Interviewer: The target is a 3-hydroxyacyl-ACP dehydratase FabZ family protein from Paenibacillus chitinolyticus.

Target sequence: MKTGSSVQSTDSRERSLDRLLELLPHQEPLRLISAVTDYEAGKLLQASYSPSRFQDFCKEPLIPPSLLIEGLAQAAVLFVQMETRPLREGEFPLLGGLKAHVAVPVSWEETLHYTVRAVRILSTQAVVEGEVKLSGGTEAIRAVITVAVAGSLPGTA

Starting minibinder: MSKYIEIDFNSGIEAKGKAAEKFIEEYLKIADEVKKKKGNEEIVKIYLNLLPPPIEEYLKKKRR

Structure prediction before any mutation:
């Protein structure tokens, strides 16, 4: 049993990667990020996902590119919130545009590694370059994604 | 083997080519499968909002 004199305040400003995942508004099974693995302010965010966790909801023998790009978009949404601010109540992310190259088919047994990098980040819109890599280093997808926010407070369009 | 997907949402959904159309179809099919298994439309709401107002118009055109 601890005494009060040995317990110091919780003044740690440490930010855990678990808290970053709280910024995603998505619900299981459509939370397509298992962990944030790196974050460099102003530069990039990296994340990972084990897609077999979603396999019960998809009968395809290979992962649809739509699911891969959705996971990459979720990483982008996390990154933009870290670079600007968290989504407010009633706000939701929108996809403004997508240019993607799908290089190889991806099996459900892979672990996916997302990287998203800043191209241009504004208060209500961002352009992000992203990639999905497999554990062996093969790049399965490279994309440029435009994301925006709808339903915000003052200045809402 | 490889495919390029390009979609512009700024003035409606413009899926450029069959790969982009297939992307949208896959995206919607995933939502349908999740709704079916979970019996709850709320679970897919944020997922579908990634492609919001233009996707609703797109769905109306594809409803056949």
């Amino acid at each position: 049993m601890k005494t009060g004199s040995s317990v110091q305040s919780t003044d740690s400003r440490e930010r855990s990667l678990d808290r970053l995942l709280e910024l995603l508004p998505h619900q299981e099974p459509l939370r397509l990020i298992s962990a944030v693995t790196d974050y460099e302010a102003g530069k990039l965010l990296q994340a990972s996902y084990s897609p077999s966790r979603f396999q019960d909801f998809c009968k395809e023998p290979l992962i649809p590119p739509s699911l891969l790009i959705e996971g990459l978009a979720q990483a982008a949404v996390l990154f933009v919130q870290m670079e600007t601010r968290p989504l407010r109540e009633g706000e939701f992310p929108l996809l403004g545009g997508l240019k993607a190259h799908v290089a190889v088919p991806v099996s459900w047994e892979e672990t996916l590694h997302y990287t998203v990098r800043a191209v241009r980040i504004l208060s209500t819109q961002a352009v992000v370059e992203g990639e999905v890599k497999l554990s062996g280093g093969t790049e399965a997808i490279r994309a440029v994604i435009t994301v925006a926010v709808a339903g915000s407070l003052p200045g809402t369009a | 083997m490889s495919k390029y997907i390009e979609i512009d949402f700024n003035s409606g959904i413009e899926a450029k080519g069959k790969a982009a159309e297939k992307f949208i179809e896959e995206y919607l099919k995933i939502a349908d499968e999740v709704k079916k298994k979970k019996g709850n439309e709320e679970i897919v709401k944020i997922y579908l909002n990634l492609l919001p107002p233009p996707i609703e118009e797109y769905l109306k055109k594809k409803r056949r």

Designer: All structures and outcomes here are computed predictions about the binding interface, not measurements.

Interviewer: The first round changes the binder with K3I and L51F. Its strand residue Lys3 pairs backbones with target Val102, while Leu51, in its second helix, grazes target Leu95. Are these tolerated?

Designer: Yes, predicted affinity even improves, so this becomes the baseline. Ile3 keeps the pairing, and Phe51 finds no stable contact. Isoleucine suits strands, which may help, but neither change can be credited alone.

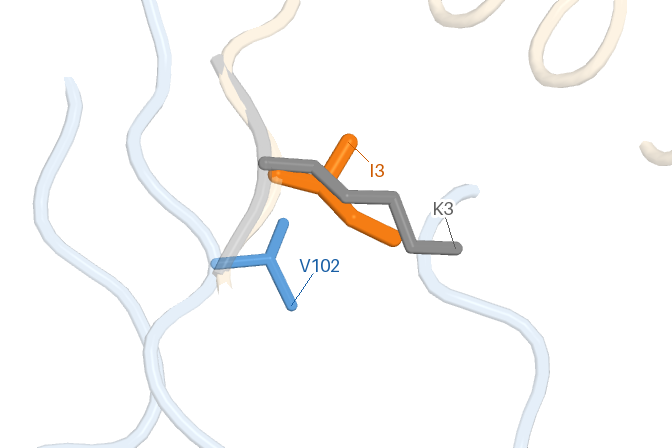
K3I beside target Val102, with the old side chain gray, the new one orange and the target blue. The close-ups each come from a single predicted structure, whose polar contacts are dashed; only those that persist from model to model count as bonds in the text.

Interviewer: Would S2F with F23T mature affinity? Ser2 rests against target His101 and Ala103; Phe23, in the first helix, covers target Pro65, Ser66, Ile69 and Leu98.

Designer: No, predicted affinity erodes sharply. Phe2 keeps only His101, Thr23 only Ser66, and binder Phe9 loses contacts too. Threonine is probably too small for that largely hydrophobic patch.

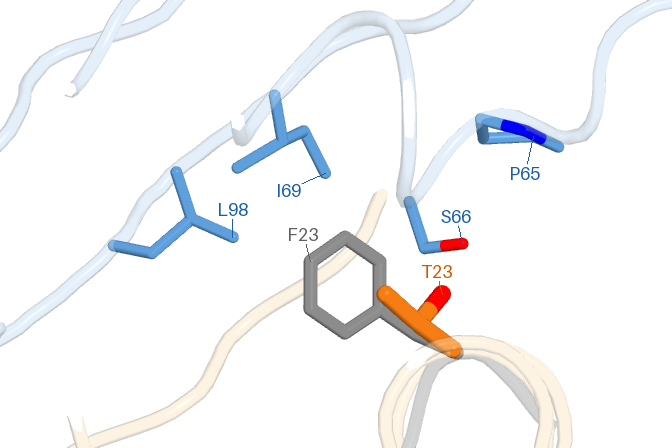
F23T with target Pro65, Ser66, Ile69 and Leu98.

Interviewer: How do F9Y and E42F change affinity? Loop residue Phe9 lies over target Leu95, Gly96 and Gly97, pairing backbones with Gly96. Glu42 skims target Gln27.

Designer: They are predicted to lower it greatly, and no reliable binding arrangement emerges. Tyrosine's hydroxyl may not fit there, though replacing Glu42 could also be responsible.

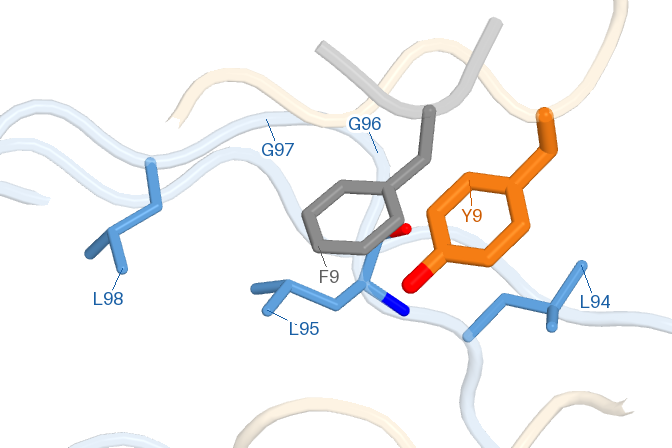
F9Y overlaid on the earlier pose, near target Leu95, Gly96 and Gly97.

Interviewer: Ile5 pairs backbones with target Ala100, and Glu26 sits against target Pro64. Are I5L and E26Q tolerated?

Designer: No, predicted affinity is lost. Both contacts survive, and Leu5 even nestles against Ala100, so the contacts don't explain the decline.

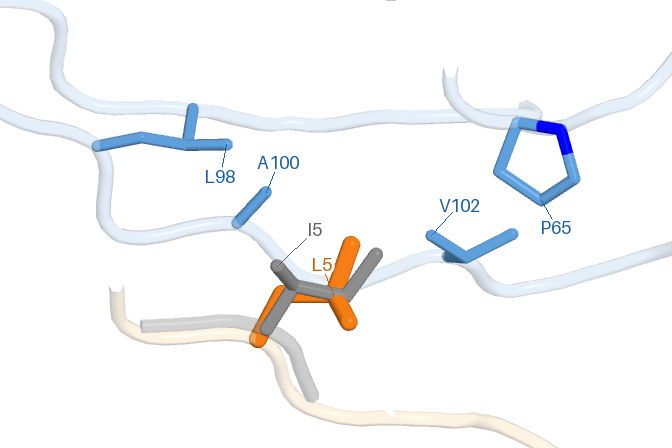
I5L with target Pro65, Leu98, Ala100 and Val102.

Interviewer: Would I30N with L50R mature affinity? Ile30 touches target Phe54 and Leu67; Leu50 touches target Pro93 and Leu94.

Designer: No, predicted affinity collapses, leaving no dependable pose. Both put polar groups against hydrophobic surfaces, where shedding water is probably costly.

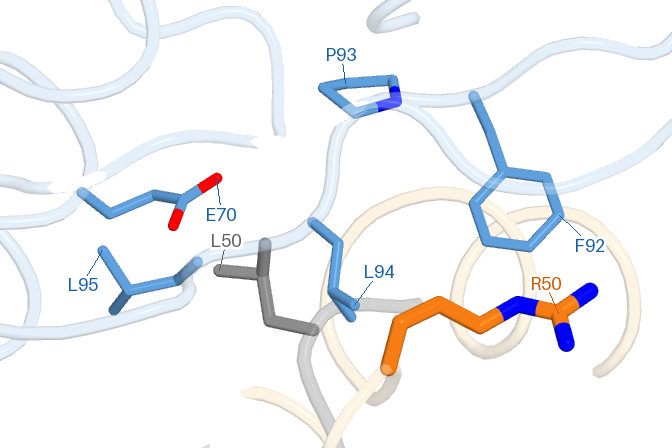
L50R with target Glu70 and Phe92 through Leu95.

Interviewer: Ile7 pairs backbones with target Leu98, and Asn49 leans on target Phe92. What do I7F and N49L do?

Designer: They are predicted to lower affinity. Leu49 moves to Pro93, while Phe7 loses its pairing and only brushes Gly96 and Gly97. Binder Glu6 also leaves target Lys99, suggesting a disturbed strand.

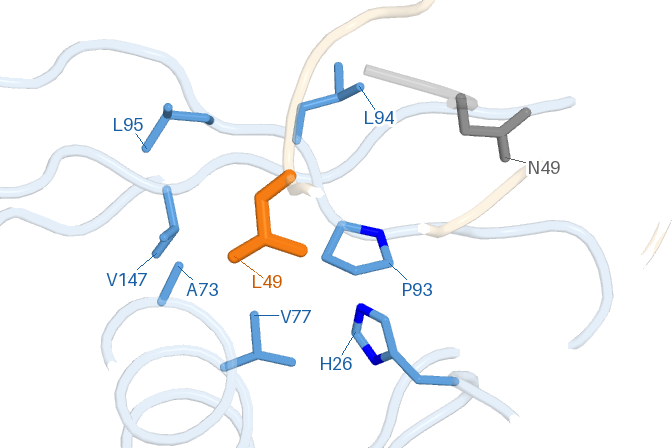
N49L, with the old binder overlaid on the new pose, near target Pro93, Leu94 and Leu95.

Interviewer: Are S2D and P52R tolerated? Ser2 touches target His101 and Ala103, while Pro52 has no consistent contact.

Designer: Yes, and predicted affinity improves greatly, making this the baseline. Asp2 hydrogen-bonds to His101, and Arg52 grazes target Leu94. Binder Glu26 and Ile46 gain contacts with target Ser66 and Pro93, respectively. Aspartate's carboxylate plausibly suits histidine, and removing proline may relax the second helix, but their effects aren't separated.

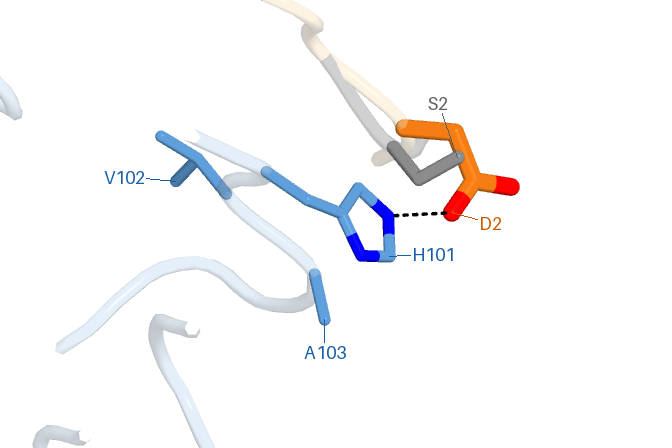
S2D with target His101, Val102 and Ala103.

Interviewer: Would Y4E with I7D mature affinity? Tyr4 lies against target His101, and Ile7 pairs with target Leu98.

Designer: No, computed affinity erodes. Glu4 just reaches Leu98 and Lys99, and Asp7 skims Gly96. The strand slips: binder Met1 now pairs with Val102, and Ile3 with Ala100. These acidic residues probably hold the original alignment less well.

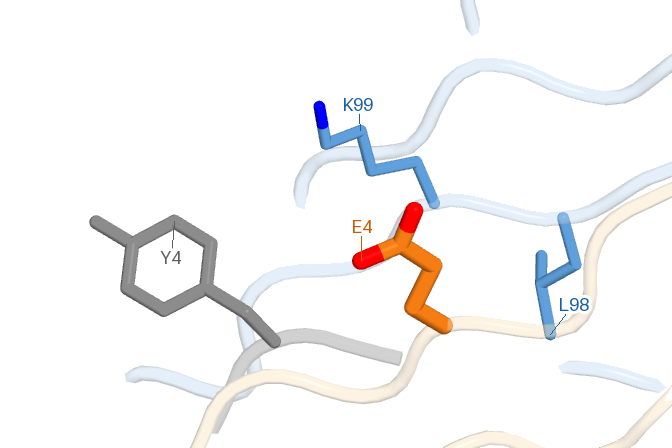
Y4E, with the old binder overlaid on the new pose, near target Leu98 and Lys99.

Interviewer: How do I43A and L50G affect affinity? Ile43 brushes target Gln27 through Leu30. Leu50 covers target Pro93 through Leu95, pairing backbones with Leu95.

Designer: They are expected to lower it. Ala43 settles against Gln27, and Gly50 keeps the backbone bond but loses the side-chain packing. That bond apparently cannot make up for lost hydrophobic bulk.

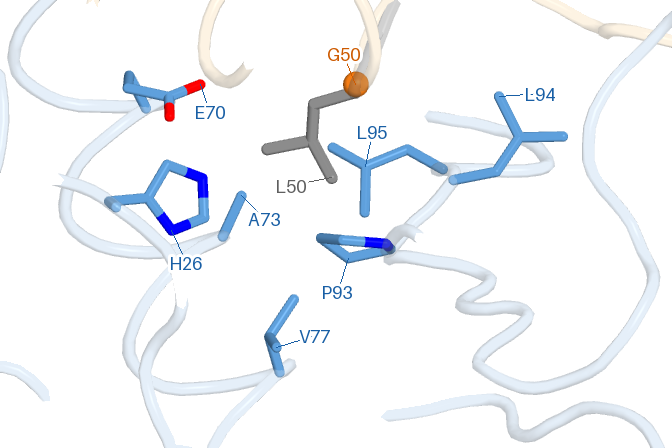
L50G with target Glu70, Ala73, Val77 and Pro93 through Leu95.

Interviewer: Is Y4E tolerated alongside R52Q? Tyr4 contacts target His101, and Arg52 lightly touches target Leu94.

Designer: No, the predicted loss is large. Glu4 only skims Leu98, and Gln52 skims Phe92 and Leu94. Binder Ile46 and Asn49 both lose contacts with target Pro93, so Arg52 may support this region indirectly, though losing Tyr4 clouds that reading.

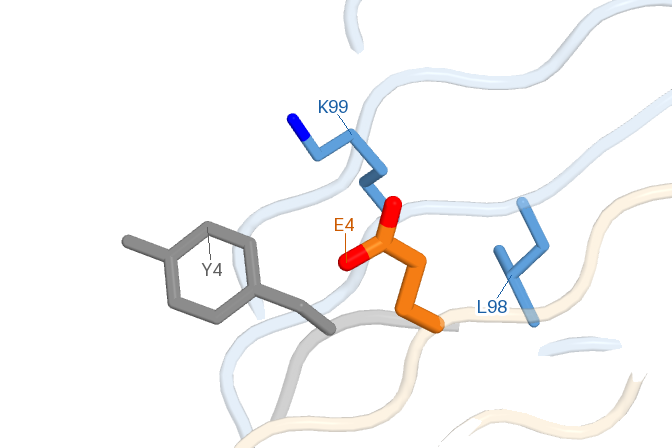
Y4E, with the old binder overlaid on the new pose, beside target Leu98 and Lys99.

Interviewer: Would E26K with L50Q mature affinity? Glu26 touches target Pro64 and hydrogen-bonds to Ser66's backbone and side chain. Leu50 covers target Pro93 through Leu95.

Designer: No, it erodes severely, with no convincing complex predicted. Lysine cannot accept those hydrogen bonds, and glutamine brings polarity to a greasy site. Either could be responsible.

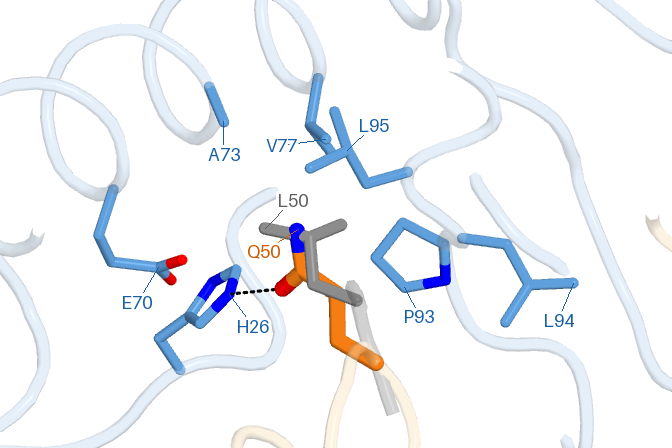
L50Q with target Glu70, Ala73, Val77 and Pro93 through Leu95.

Interviewer: Glu6 lies along target Lys99, and Phe9 over target Leu95 through Gly97. How do E6T and F9G change affinity?

Designer: They are predicted to lower it a lot. Thr6 grazes Gly96 and Gly97, Gly9 makes no lasting contact, and the strand slips again. The phenyl ring may anchor its end against the target's flat glycine surface.

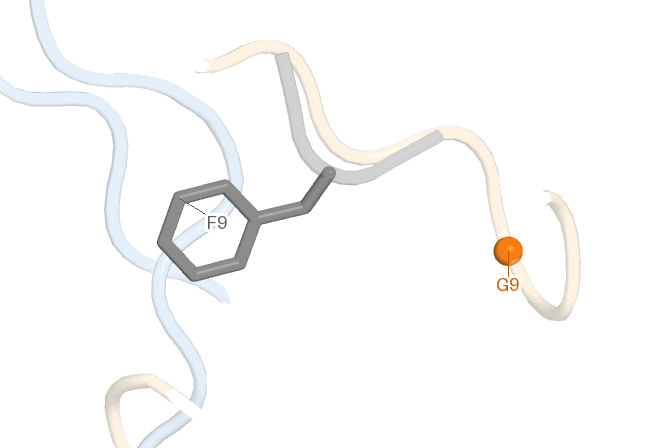
F9G, with the old binder overlaid on the new pose and no target residue close enough to draw.

Interviewer: Are E42A and R52N tolerated? Glu42 only brushes target Gln27, and Arg52 target Leu94.

Designer: No, predicted affinity drops steeply. Neither replacement holds a contact, the binder shifts, and its Ile46 leaves target Phe92 and Pro93. Such light original contacts don't explain so large a loss.

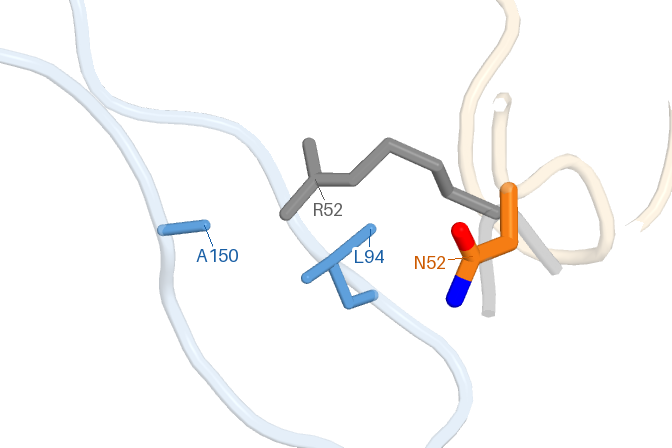
R52N with target Leu94 and Ala150.

Interviewer: Would I7V with E42H mature affinity? Ile7 pairs with target Leu98, and Glu42 skims target Gln27.

Designer: No, modelled affinity erodes heavily. Val7 pairs with Gly96 instead and touches Leu95, while His42 has no stable partner. Binder Lys37 and Lys38 lose contacts with target Asp56 and Phe57, respectively. The altered strand alignment may contribute, but every design replacing Glu42 has also fared badly.

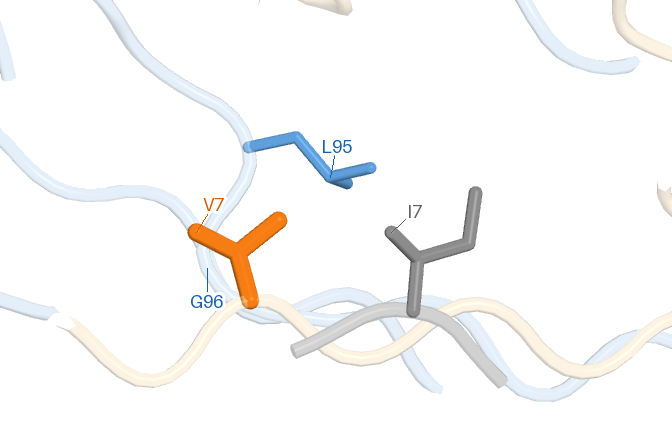
I7V, with the old binder overlaid on the new pose, near target Leu95 and Gly96.

Interviewer: What do M1L and N49E do? Met1 rests on target Val104 and Pro105. Asn49 touches target Phe92 and hydrogen-bonds to Pro93's backbone.

Designer: They are expected to lower affinity. Leu1 loses its contacts, and the strand's pairings with Val102 and Ala100 disappear. Glu49 keeps Phe92 but loses the bond, plausibly because glutamate's side chain cannot donate to a carbonyl.

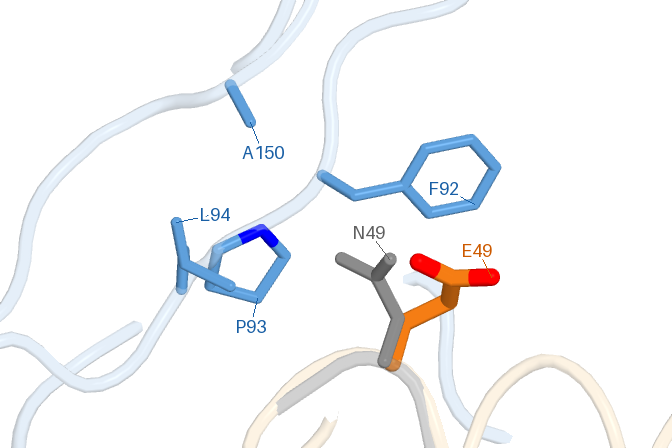
N49E with target Phe92, Pro93, Leu94 and Ala150.

Interviewer: Are E6Q and K37I tolerated? Glu6 contacts target Lys99; Lys37 lies against target Phe57 and hydrogen-bonds to Asp56's backbone.

Designer: No, computed affinity falls. Gln6 only brushes Leu98, and Ile37 keeps Phe57 but cannot make the bond. Removing the negative charge beside Lys99 may also hurt.

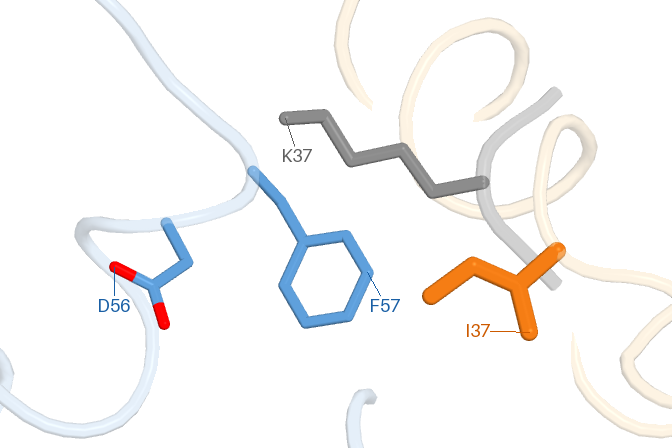
K37I with target Asp56 and Phe57.

Interviewer: Would D8T with K38G mature affinity? Asp8 grazes target Gly96, and Lys38 leans on target Phe57.

Designer: No, the predicted erosion is large. Thr8 still grazes Gly96, but Gly38 loses Phe57, and binder Phe23 and Glu26 lose hydrogen bonds to target Ser66. Glycine may loosen the first helix as well as removing a contact.

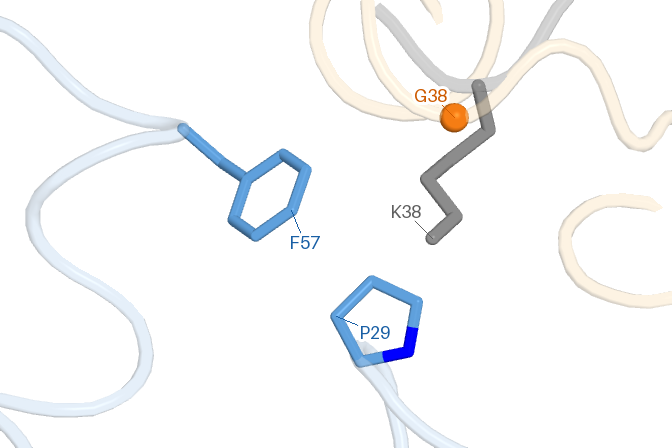
K38G with target Pro29 and Phe57.

Interviewer: How do E26V and F51V change affinity? Glu26 touches target Pro64 and hydrogen-bonds to Ser66; in this baseline, Phe51 covers target Leu95 and Leu98.

Designer: They are predicted to lower it. Val26 touches Pro64 and Ser66 without hydrogen bonding, and Val51 reaches only Leu95. Binder Lys29 also loses its salt bridge to target Glu60. Valine seems too nonpolar for one site and too short for the other.

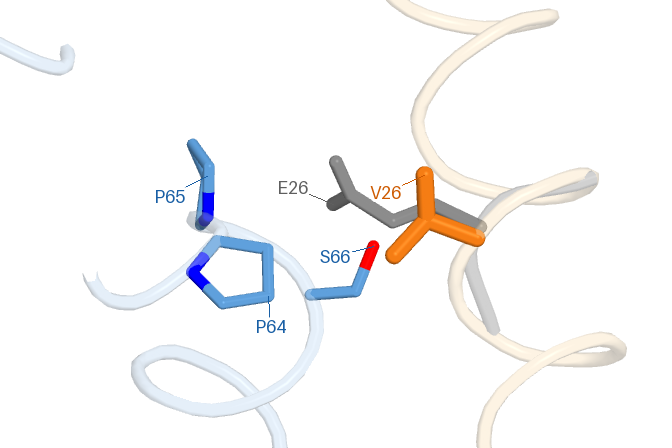
E26V with target Pro64, Pro65 and Ser66.

Interviewer: Are K37R and Y47F tolerated? Lys37 engages target Asp56 and Phe57, while Tyr47 sits against target Leu30 and Glu70.

Designer: No, predicted affinity falls sharply. Both replacements keep those contacts, although binder Phe23 loses its backbone bond to target Ser66. Tyrosine's hydroxyl might matter near Glu70, but the contacts don't account for the size of the loss.

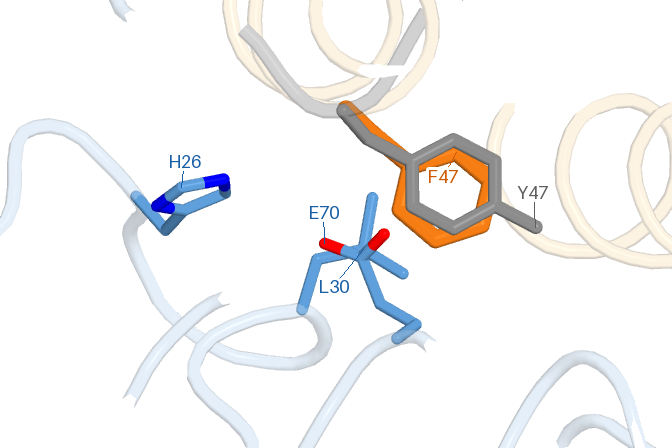
Y47F with target His26, Leu30 and Glu70.

Interviewer: Which design comes out best overall?

Designer: The one carrying S2D, K3I, L51F and P52R, with a confidently modelled interface and predicted binding far better than the start's.

Its sequence is: MDIYIEIDFNSGIEAKGKAAEKFIEEYLKIADEVKKKKGNEEIVKIYLNLFRPPIEEYLKKKRR

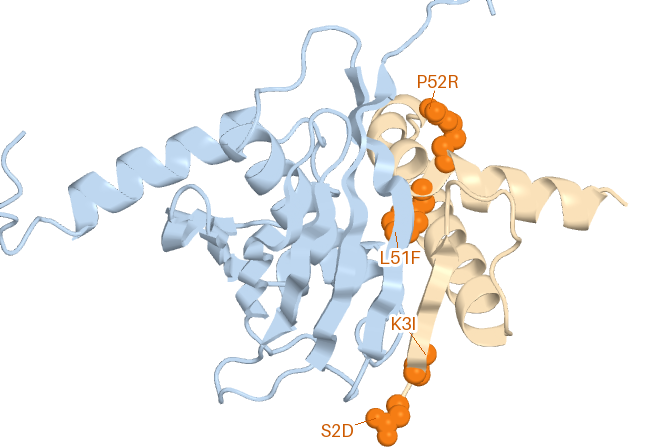
The final complex, with the target pale blue, the binder pale orange and side chains differing from the start as orange spheres.

Interviewer: What does this target want from a binder?

Designer: The predictions favor a strand held in register, with Ile3, Ile5 and Ile7 pairing with target Val102, Ala100 and Leu98. Around them, binder Asp2 and Tyr4 meet target His101, Glu6 meets Lys99, and Phe9 covers the glycines.

They favor substantial hydrophobic side chains at binder positions 23, 30, 50 and 51: Phe23 against target Ile69 and Leu98, Ile30 against Phe54 and Leu67, and Leu50 and Phe51 around Leu95. Polar partners complete the interface, with binder Glu26 accepting hydrogen bonds from target Ser66, and Lys37 and Asn49 donating to the backbones of Asp56 and Pro93.

They disfavor shrinking the hydrophobic anchors or making them polar, removing those hydrogen bonds, and shifting the strand. Glu42, Tyr47 and Arg52 also look worth keeping, for less obvious reasons. Because the changes come in pairs, each individual preference remains an inference.